A protein surface that mixes aromatic side chains with hydroxyl groups, charges and exposed backbone poses a double problem: a partner has to cover the nonpolar parts while compensating the polar groups for any water it displaces. The site studied here, on an AlpA family transcriptional regulator from Enterobacterales, was such a surface, and the binder was a nanobody of 125 residues. All structures were computed, and every statement about binding was inferred from them without measurement.

Target sequence: MDFNGGESIHSNSEIMVTSEIMARYKISRSTLYFWSTPARMPACFSRPFPKPAIGGSPKRWRKADVLKWEDEVNATPTDDQSPSQGAGPKP

Starting nanobody: AVQLQASGGGFVQPGGSLRLSCAASGFIRILQAMGWFRQAPGKEREFVSAISLKDDSTYYADSVKGRFTISRDNSKNTVYLQMNSLRAEDTATYYCAAVPQPDGDLRNEKYYNYWGQGTQVTVSS

The predicted pose of the binder on its target:
């Protein structure tokens, strides 16, 4: 009985910083800011990128929260969204 | 987070046609545009065509306008390059690429952060 290899559950405390998120998705810091901002995020995103789990500087995210966001956004099938008017992403 | 797979290359006579496909998988919702670049042996990689996934705007290098058409699947997972009136100078390895970032110069390969393996197109008598 191998409960998800155990490592996945123990790595829920794994922390990511901004540079690791940028490297994971191959994006710029400006793009990560846009993803985090509901008025500027891509229209096909069901939710903005999550807020940091540990506030202040440096910003820190739980990897589990990032992966949950990724799964939720990637699973959303609809294109029918209205929040994109007036907001083309800008670098 | 995204994998791109190019296919549809082959050997064709001048004046012939081919259709290339680029399938995206993984976290494709982050993609803002997809495009095609090509590289002949001994030459720099050059822009061919791109399509914005936001509004379906299309872009072409001058050398291919009127002969090549970029389009995409309604699912937005696959982009196609229909190549008509092929010439010997179109012989190259064709690469698909994708942009996870907002607006930029889609003709500039530096804006493309995801790259597929190439597919060979050979135009010869």
């Amino acid at each position: 009985m191998d409960f998800n290899g155990g490592e996945s559950i123990h790595s829920n405390s794994e922390i990511m910083v901004t540079s690791e998120i940028m490297a994971r998705y191959k994006i710029s810091r400006s793009t990560l800011y846009f993803w985090s901002t509901p008025a500027r995020m891509p229209a096909c995103f069901s939710r903005p990128f999550p807020k940091p789990a540990i506030g202040g500087s440096p910003k820190r995210w739980r990897k589990a929260d990032v992966l949950k966001w990724e799964d939720e956004v990637n699973a959303t099938p609809t294109d029918d969204q209205s929040p994109s008017q007036g907001a083309g992403p800008k670098p | 987070a995204v994998q791109l797979q190019a296919s549809g290359g082959g050997f064709v006579q001048p004046g012939g046609s081919l259709r290339l496909s680029c399938a995206a998988s993984g976290f494709i919702r982050i993609l803002q545009a997809m495009g095609w670049f090509r590289q002949a042996p001994g030459k720099e990689r050059e822009f061919v065509s791109a399509i914005s996934l936001k509004d379906d705007s299309t872009y072409y290098a001058d050398s291919v306008k009127g002969r090549f058409t970029i389009s995409r699947d309604n699912s937005k997972n696959t982009v196609y390059l229909q190549m008509n009136s092929l010439r010997a100078e179109d012989t190259a390895t064709y690469y698909c690429a994708a942009v996870p970032q907002p607006d930029g110069d889609l003709r500039n390969e530096k804006y493309y952060n995801y790259w597929g393996q190439g597919t060979q197109v050979t135009v010869s008598s």

Residues are numbered sequentially along each chain, without an antibody numbering scheme. In the starting model, the nanobody's CDR1 loop set Phe27, Arg29 and Ile30 against a region that included target Tyr25, Trp35, Phe45, Trp69 and Val73. From CDR3, Pro100, Gln101, Pro102, Asn113 and Tyr114 met the target between Tyr25 and Phe34. Each variant was made from the best design so far, called the parent, and compared with it.

The first variant carried P100Y, and its predicted binding was weaker than the parent's. Pro100 in CDR3 had rested against target Ile27. Tyrosine kept that contact and reached target Thr31 as well, but the nanobody shifted on the site. The added surface may not have made up for losing proline's compact shape and its restraint on the loop.

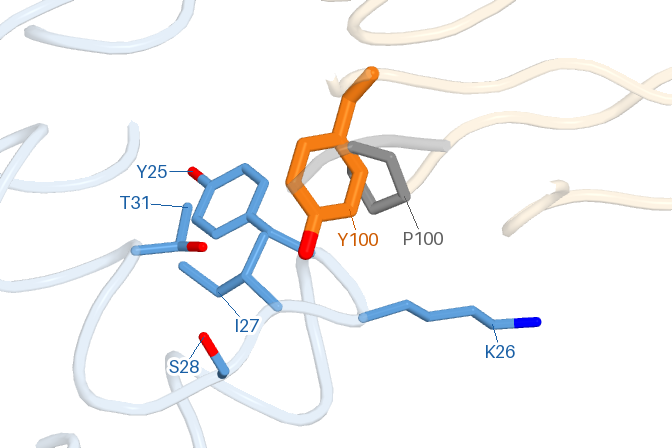
The P100Y replacement, with the old side chain in gray, the new one in orange, and target Tyr25, Lys26, Ile27, Ser28 and Thr31 in blue. Throughout, dashed lines are the polar contacts of just the one model drawn; the discussion ignores those that don't recur across predictions.

For R29K with P102V, the result was improved binding in the prediction. In CDR1, Lys29 lay against target Cys44 and Val73 as arginine had, while its hydrogen bond went to the backbone of target Val73 instead of Thr76. In CDR3, Pro102 had touched target Thr31 and Phe34, whereas valine found no consistent partner in the altered pose. Neither replacement could be credited separately, and both passed into the new parent.

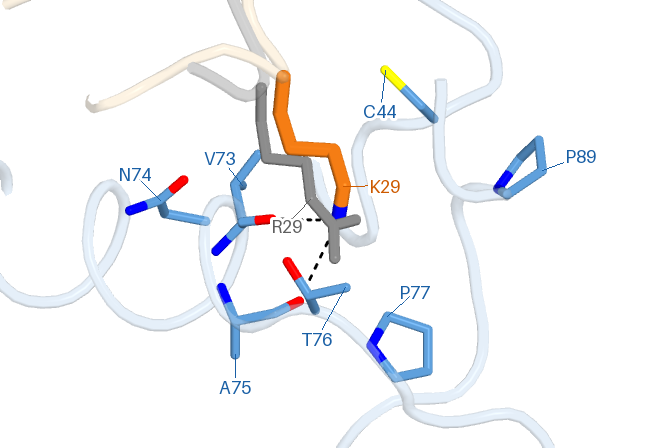
The R29K replacement near target Cys44 and the stretch from Val73 to Pro77.

Following I30T, modelled affinity decreased sharply. Ile30 in CDR1 had fitted against the aromatic cluster of target Tyr25, Trp35 and Phe45. Threonine retained only Trp35, and the pose moved. A shorter side chain bearing a hydroxyl was probably a poor cover for so nonpolar a patch.

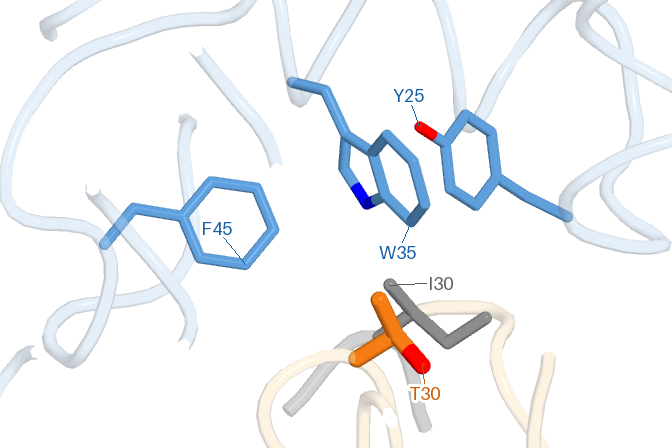
The I30T replacement beside target Tyr25, Trp35 and Phe45.

The variant combining I28P and Q101R was predicted to bind far more weakly than the parent. Binder position 28 grazed target Asn74 with either side chain. Binder Gln101, which in this parent only brushed target Thr31, gave way to an arginine hydrogen-bonded to target Ser28. These contacts did not explain the loss. Proline may have strained CDR1, or arginine's bulk and charge may have suited the site badly.

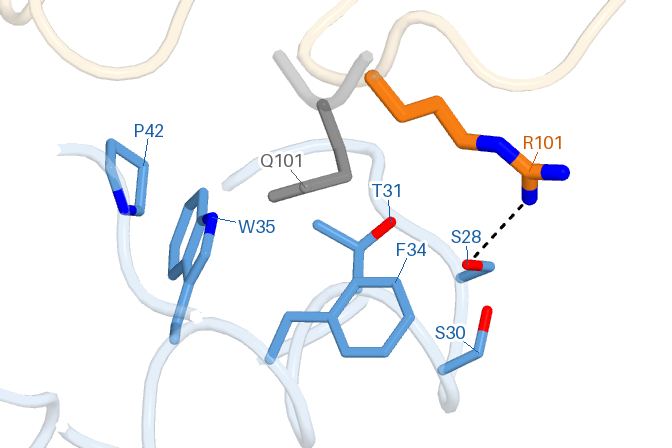
The Q101R replacement with target residues including Ser28, Thr31, Phe34 and Trp35.

The computed outcome of Y114I was much poorer binding. Tyr114 in CDR3 had lain along target Lys26 and formed a hydrogen bond to the backbone of target Tyr25. Isoleucine made only glancing contact with Lys26. It offered neither a flat ring for the lysine's methylene chain nor a hydroxyl for the backbone, which plausibly accounted for the cost.

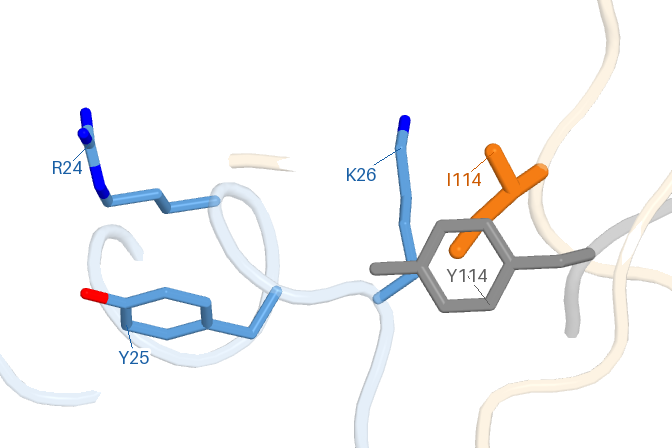
The Y114I replacement beside target Arg24, Tyr25 and Lys26.

With K29V and N113Y together, expected affinity fell far below the parent's. Binder Lys29 had contacted target Cys44 and Val73, bonding to the latter's backbone, and binder Asn113 had leaned on target Lys26. The variant could not be placed reliably on the target, so its contacts were unknown and the loss could not be assigned to either replacement.

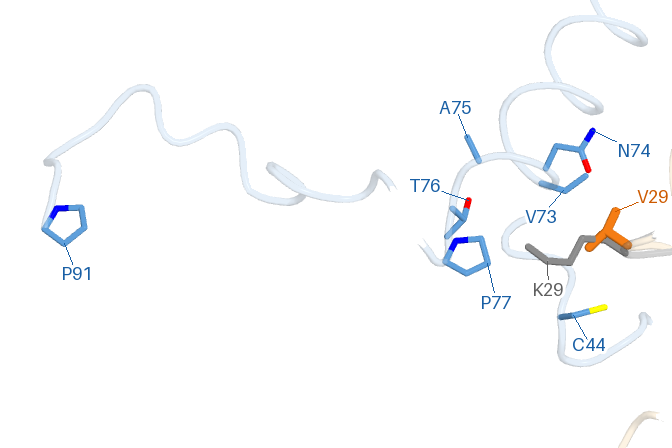
The K29V replacement with target Cys44 and the stretch from Val73 to Pro77.

The G104A variant showed stronger predicted binding than the parent. Neither glycine nor alanine at this CDR3 position made lasting contact with the target, although the pose changed, so direct contacts offered no explanation. Alanine allows fewer backbone conformations than glycine and may have favored a useful loop shape. This variant became the parent.

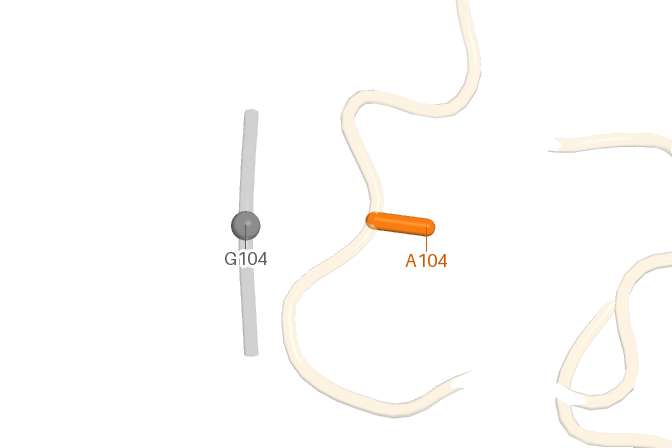
The G104A replacement, with no target residue close enough to be drawn.

For F27H, the prediction was poorer binding. Phe27 in CDR1 had nestled among target Tyr25, Trp69, Glu70, Val73 and Asn74. In a shifted pose, histidine formed a hydrogen bond to Glu70 and still touched Asn74, but it lost Tyr25, Trp69 and Val73. The new polar interaction was apparently worth less than the nonpolar packing surrendered.

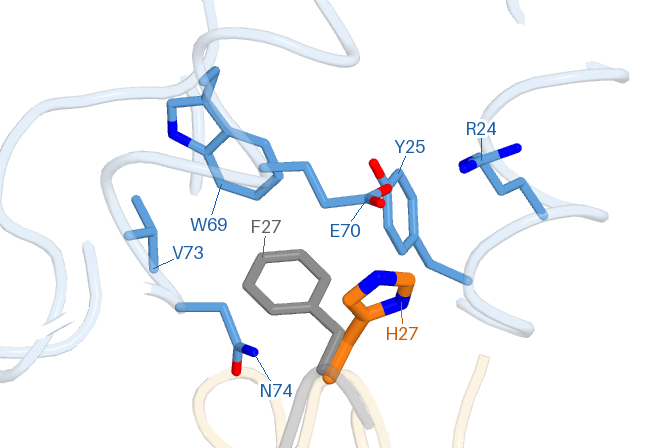
The F27H replacement among target Arg24, Tyr25, Trp69, Glu70, Val73 and Asn74.

After K29G and N113Y were introduced together, computed affinity decreased greatly. In the parent, Lys29 touched target Cys44 and Val73 and bonded to the backbone of target Val73 and Thr76, while Asn113 met target Lys26. No dependable pose emerged for the variant. As with the earlier valine pairing, the cause could have been the missing lysine, the added tyrosine or both.

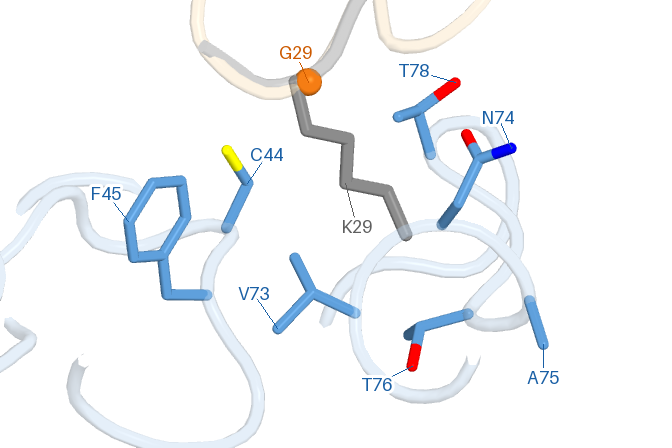
The K29G replacement, with the variant laid onto the parent's pose, near target Cys44, Phe45, Val73 and Thr76.

The D56G variant was predicted to bind about as well as the parent. This CDR2 position had no persistent contact with the target before or after, so removing its carboxylate presumably left the interface undisturbed. The parent was retained.

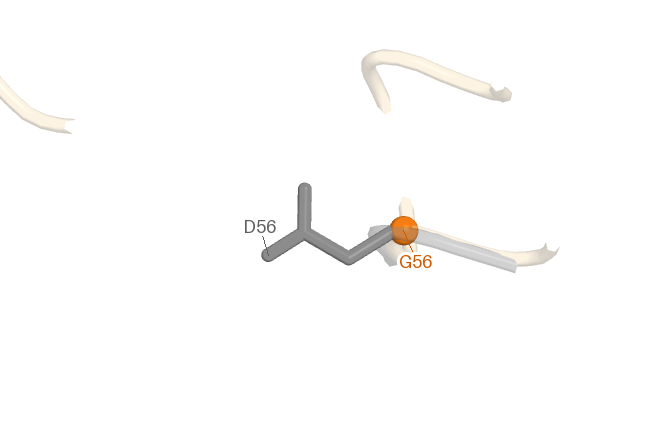
The D56G replacement, with no target residue near enough to appear.

The pairing of G26A and F27W gave poorer modelled binding. Binder Gly26 had grazed target Asn74, and alanine lost that slight contact. Binder Trp27 touched target Arg24, Tyr25 and Glu70 and bonded to Glu70, but gave up phenylalanine's contacts with target Trp69, Val73 and Asn74. This resembled the histidine result and suggested that phenylalanine fitted the recess better, although G26A may have shared in the loss.

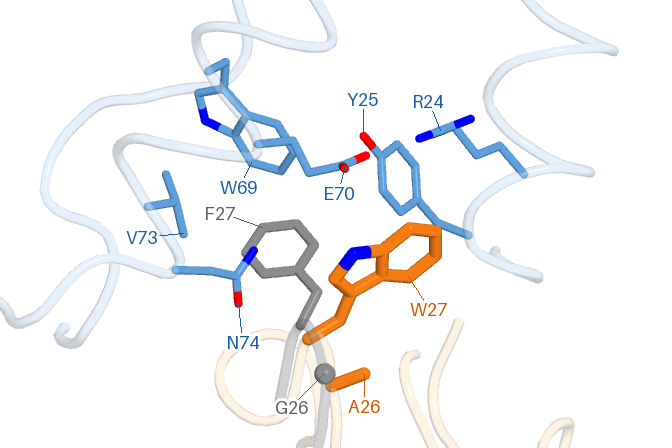
The F27W and G26A replacements with target Arg24, Tyr25, Trp69, Glu70, Val73 and Asn74.

Following I28V, predicted affinity was essentially maintained. Although it lay between binder residues that engaged the target, position 28 made no regular contact as either isoleucine or valine. The lost carbon seemed to matter little, and the replacement was not carried forward.

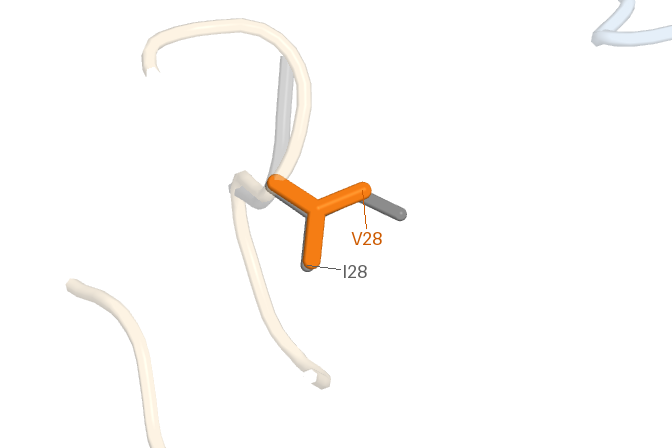
The I28V replacement, with no target residue within drawing range.

The N113D variant was on par with the parent in computed binding. Aspartate lay against target Lys26 as asparagine had. Elsewhere, binder Gln101 gained contact with target Ser28 and hydrogen bonds to target Thr31 and the backbone of Lys26. Neither these additions nor a negative charge beside the lysine brought a clear benefit, perhaps because water competes well for exposed polar groups. The parent stayed unchanged.

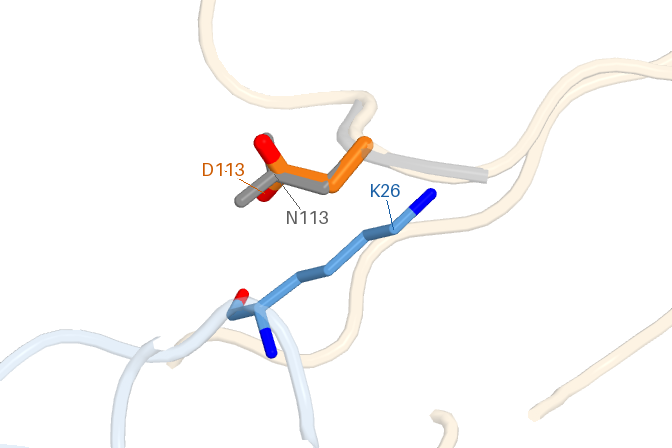
The N113D replacement beside target Lys26.

For Q101D, the modelled result was improved binding. The parent's Gln101 had made a hydrogen bond to the backbone of target Ser28. Aspartate kept it, added bonds to the side chains of target Ser28 and Thr31, and fitted against Ile27 and Ser28. Here the target passed from a loop into a helix, and a short carboxylate was probably well placed to accept bonds from the clustered backbone and hydroxyl donors. The replacement entered the parent.

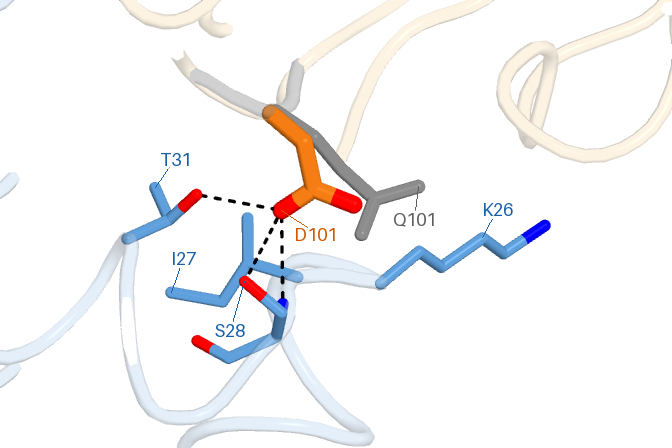
The Q101D replacement with target Lys26, Ile27, Ser28 and Thr31.

With D101A, expected affinity decreased. Alanine lost the aspartate's hydrogen bonds to target Ser28 and Thr31 and its packing against Ile27 and Ser28, leaving a faint touch on Thr31. The neighboring binder Val102 also lost the contact it had by then made with Thr31. This supported the inference that the carboxylate held this part of CDR3 in place.

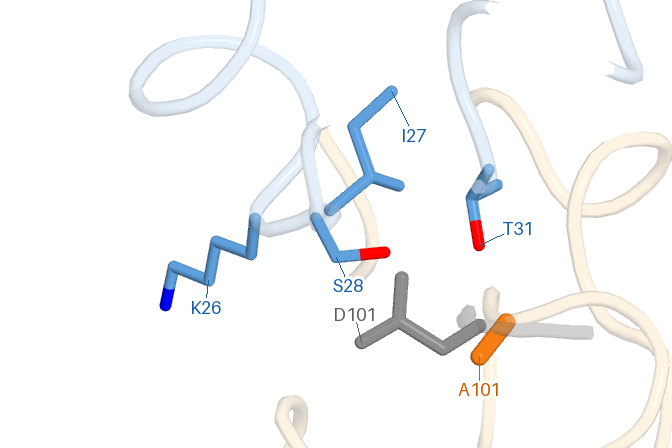
The D101A replacement with target Lys26, Ile27, Ser28 and Thr31.

The variant bearing I30L and D101M was predicted to bind more weakly than the parent. Binder Leu30 kept target Tyr25 and Trp35 but no longer reached Phe45. Binder Met101 touched target Ile27 and made none of aspartate's hydrogen bonds. Both the altered branching and the missing carboxylate were plausible causes, and their shares could not be separated.

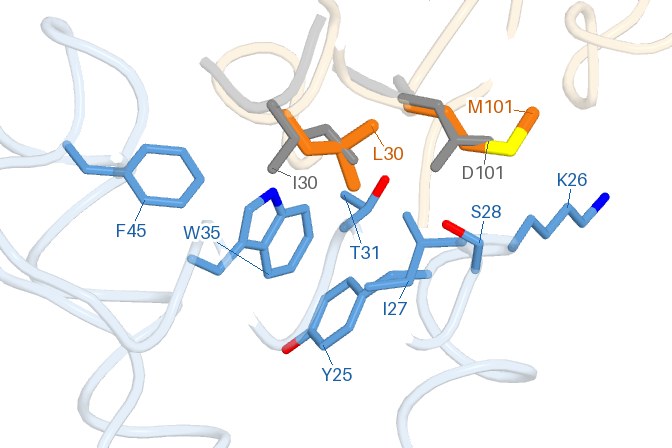
The D101M and I30L replacements with target residues including Tyr25, Ile27, Ser28, Thr31, Trp35 and Phe45.

The N113E replacement left computed binding largely unaffected. In this parent, Asn113 both touched target Lys26 and bonded to its backbone, and glutamate preserved only the packing. Together with the aspartate result, this suggested that the position accepted an acid without profiting from it. Asparagine was kept.

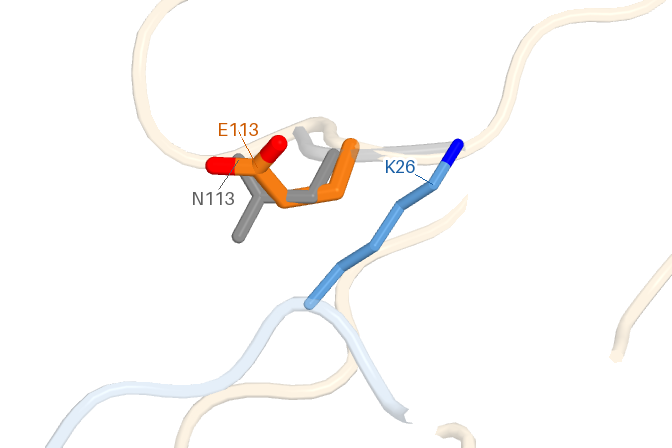
The N113E replacement beside target Lys26.

Following Y114N, modelled affinity decreased. Binder Asn114 scarcely reached target Lys26 and lacked tyrosine's hydrogen bond to the backbone of target Tyr25. A small polar residue thus lost the same interactions as the nonpolar isoleucine, implying that tyrosine's value lay in its combination of reach, ring and hydroxyl.

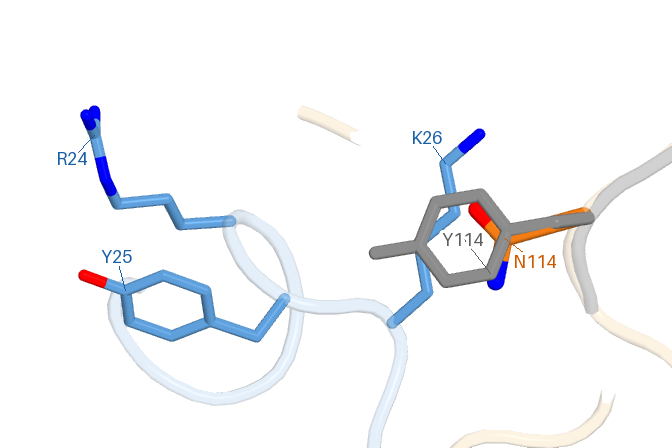
The Y114N replacement beside target Arg24, Tyr25 and Lys26.

The Q32L variant roughly matched the parent in predicted binding. Gln32 in CDR1 had skimmed target Pro42, while leucine had no settled contact. Binder Val102 gained a contact with target Ser30, and binder Asn113 lost its packing against target Lys26. These peripheral changes may have been minor or may have offset each other, and the replacement was not adopted.

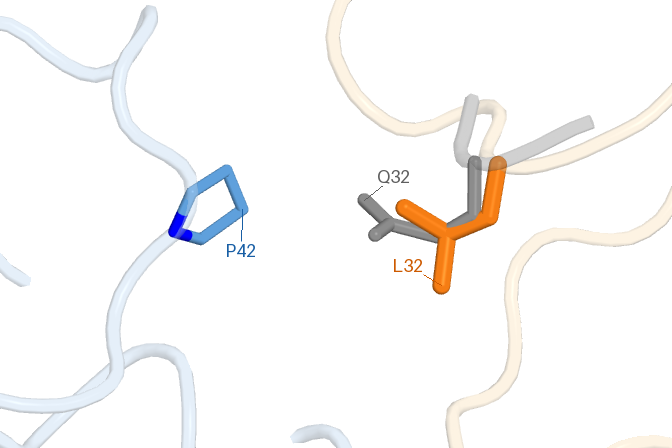
The Q32L replacement near target Pro42.

The best design overall carried R29K, Q101D, P102V and G104A. Its predicted binding was far better than that of the starting nanobody, and its interface was modelled with confidence.

Final nanobody: AVQLQASGGGFVQPGGSLRLSCAASGFIKILQAMGWFRQAPGKEREFVSAISLKDDSTYYADSVKGRFTISRDNSKNTVYLQMNSLRAEDTATYYCAAVPDVDADLRNEKYYNYWGQGTQVTVSS

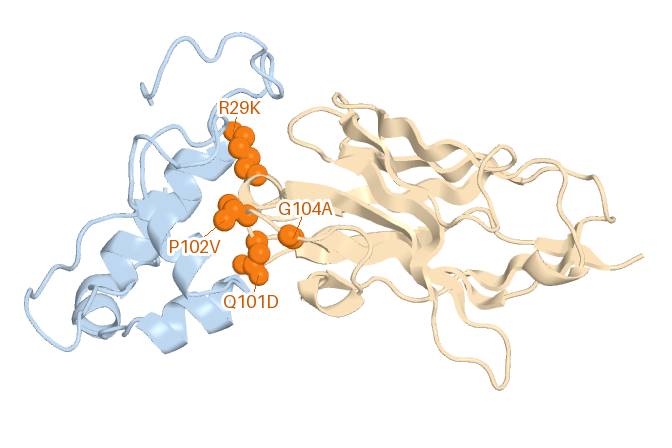
The whole final complex, with the target in pale blue, the binder in pale orange and the side chains that differ from the start as orange spheres.

The predictions favored a binder that met the target's aromatic region with closely fitting nonpolar side chains from CDR1. Phenylalanine suited binder position 27, against target Tyr25, Trp69 and Val73, and isoleucine suited position 30, against target Tyr25, Trp35 and Phe45. Between them, binder Lys29 reached the target backbone at Val73 and Thr76, near the end of a helix, although its contribution was never isolated.

In CDR3, they favored side chains able to bond to the target's backbone and hydroxyls: aspartate at 101 for target Ser28 and Thr31, and tyrosine at 114 for the backbone of target Tyr25, with packing along Lys26. Proline was preferred to tyrosine at binder position 100, and alanine to glycine at 104, the latter presumably through loop shape. Binder Val102 ended up against target Thr31 and Phe34, with a bond from its backbone to Thr31, but was not tested alone. The single replacements at binder positions 28, 32 and 56, and either acid at 113, made little difference.

The changes to avoid, by these predictions, were trading packing for polarity at binder positions 27 and 30, removing the carboxylate at 101 or the tyrosine at 114, and combining the loss of Lys29 with a tyrosine at 113.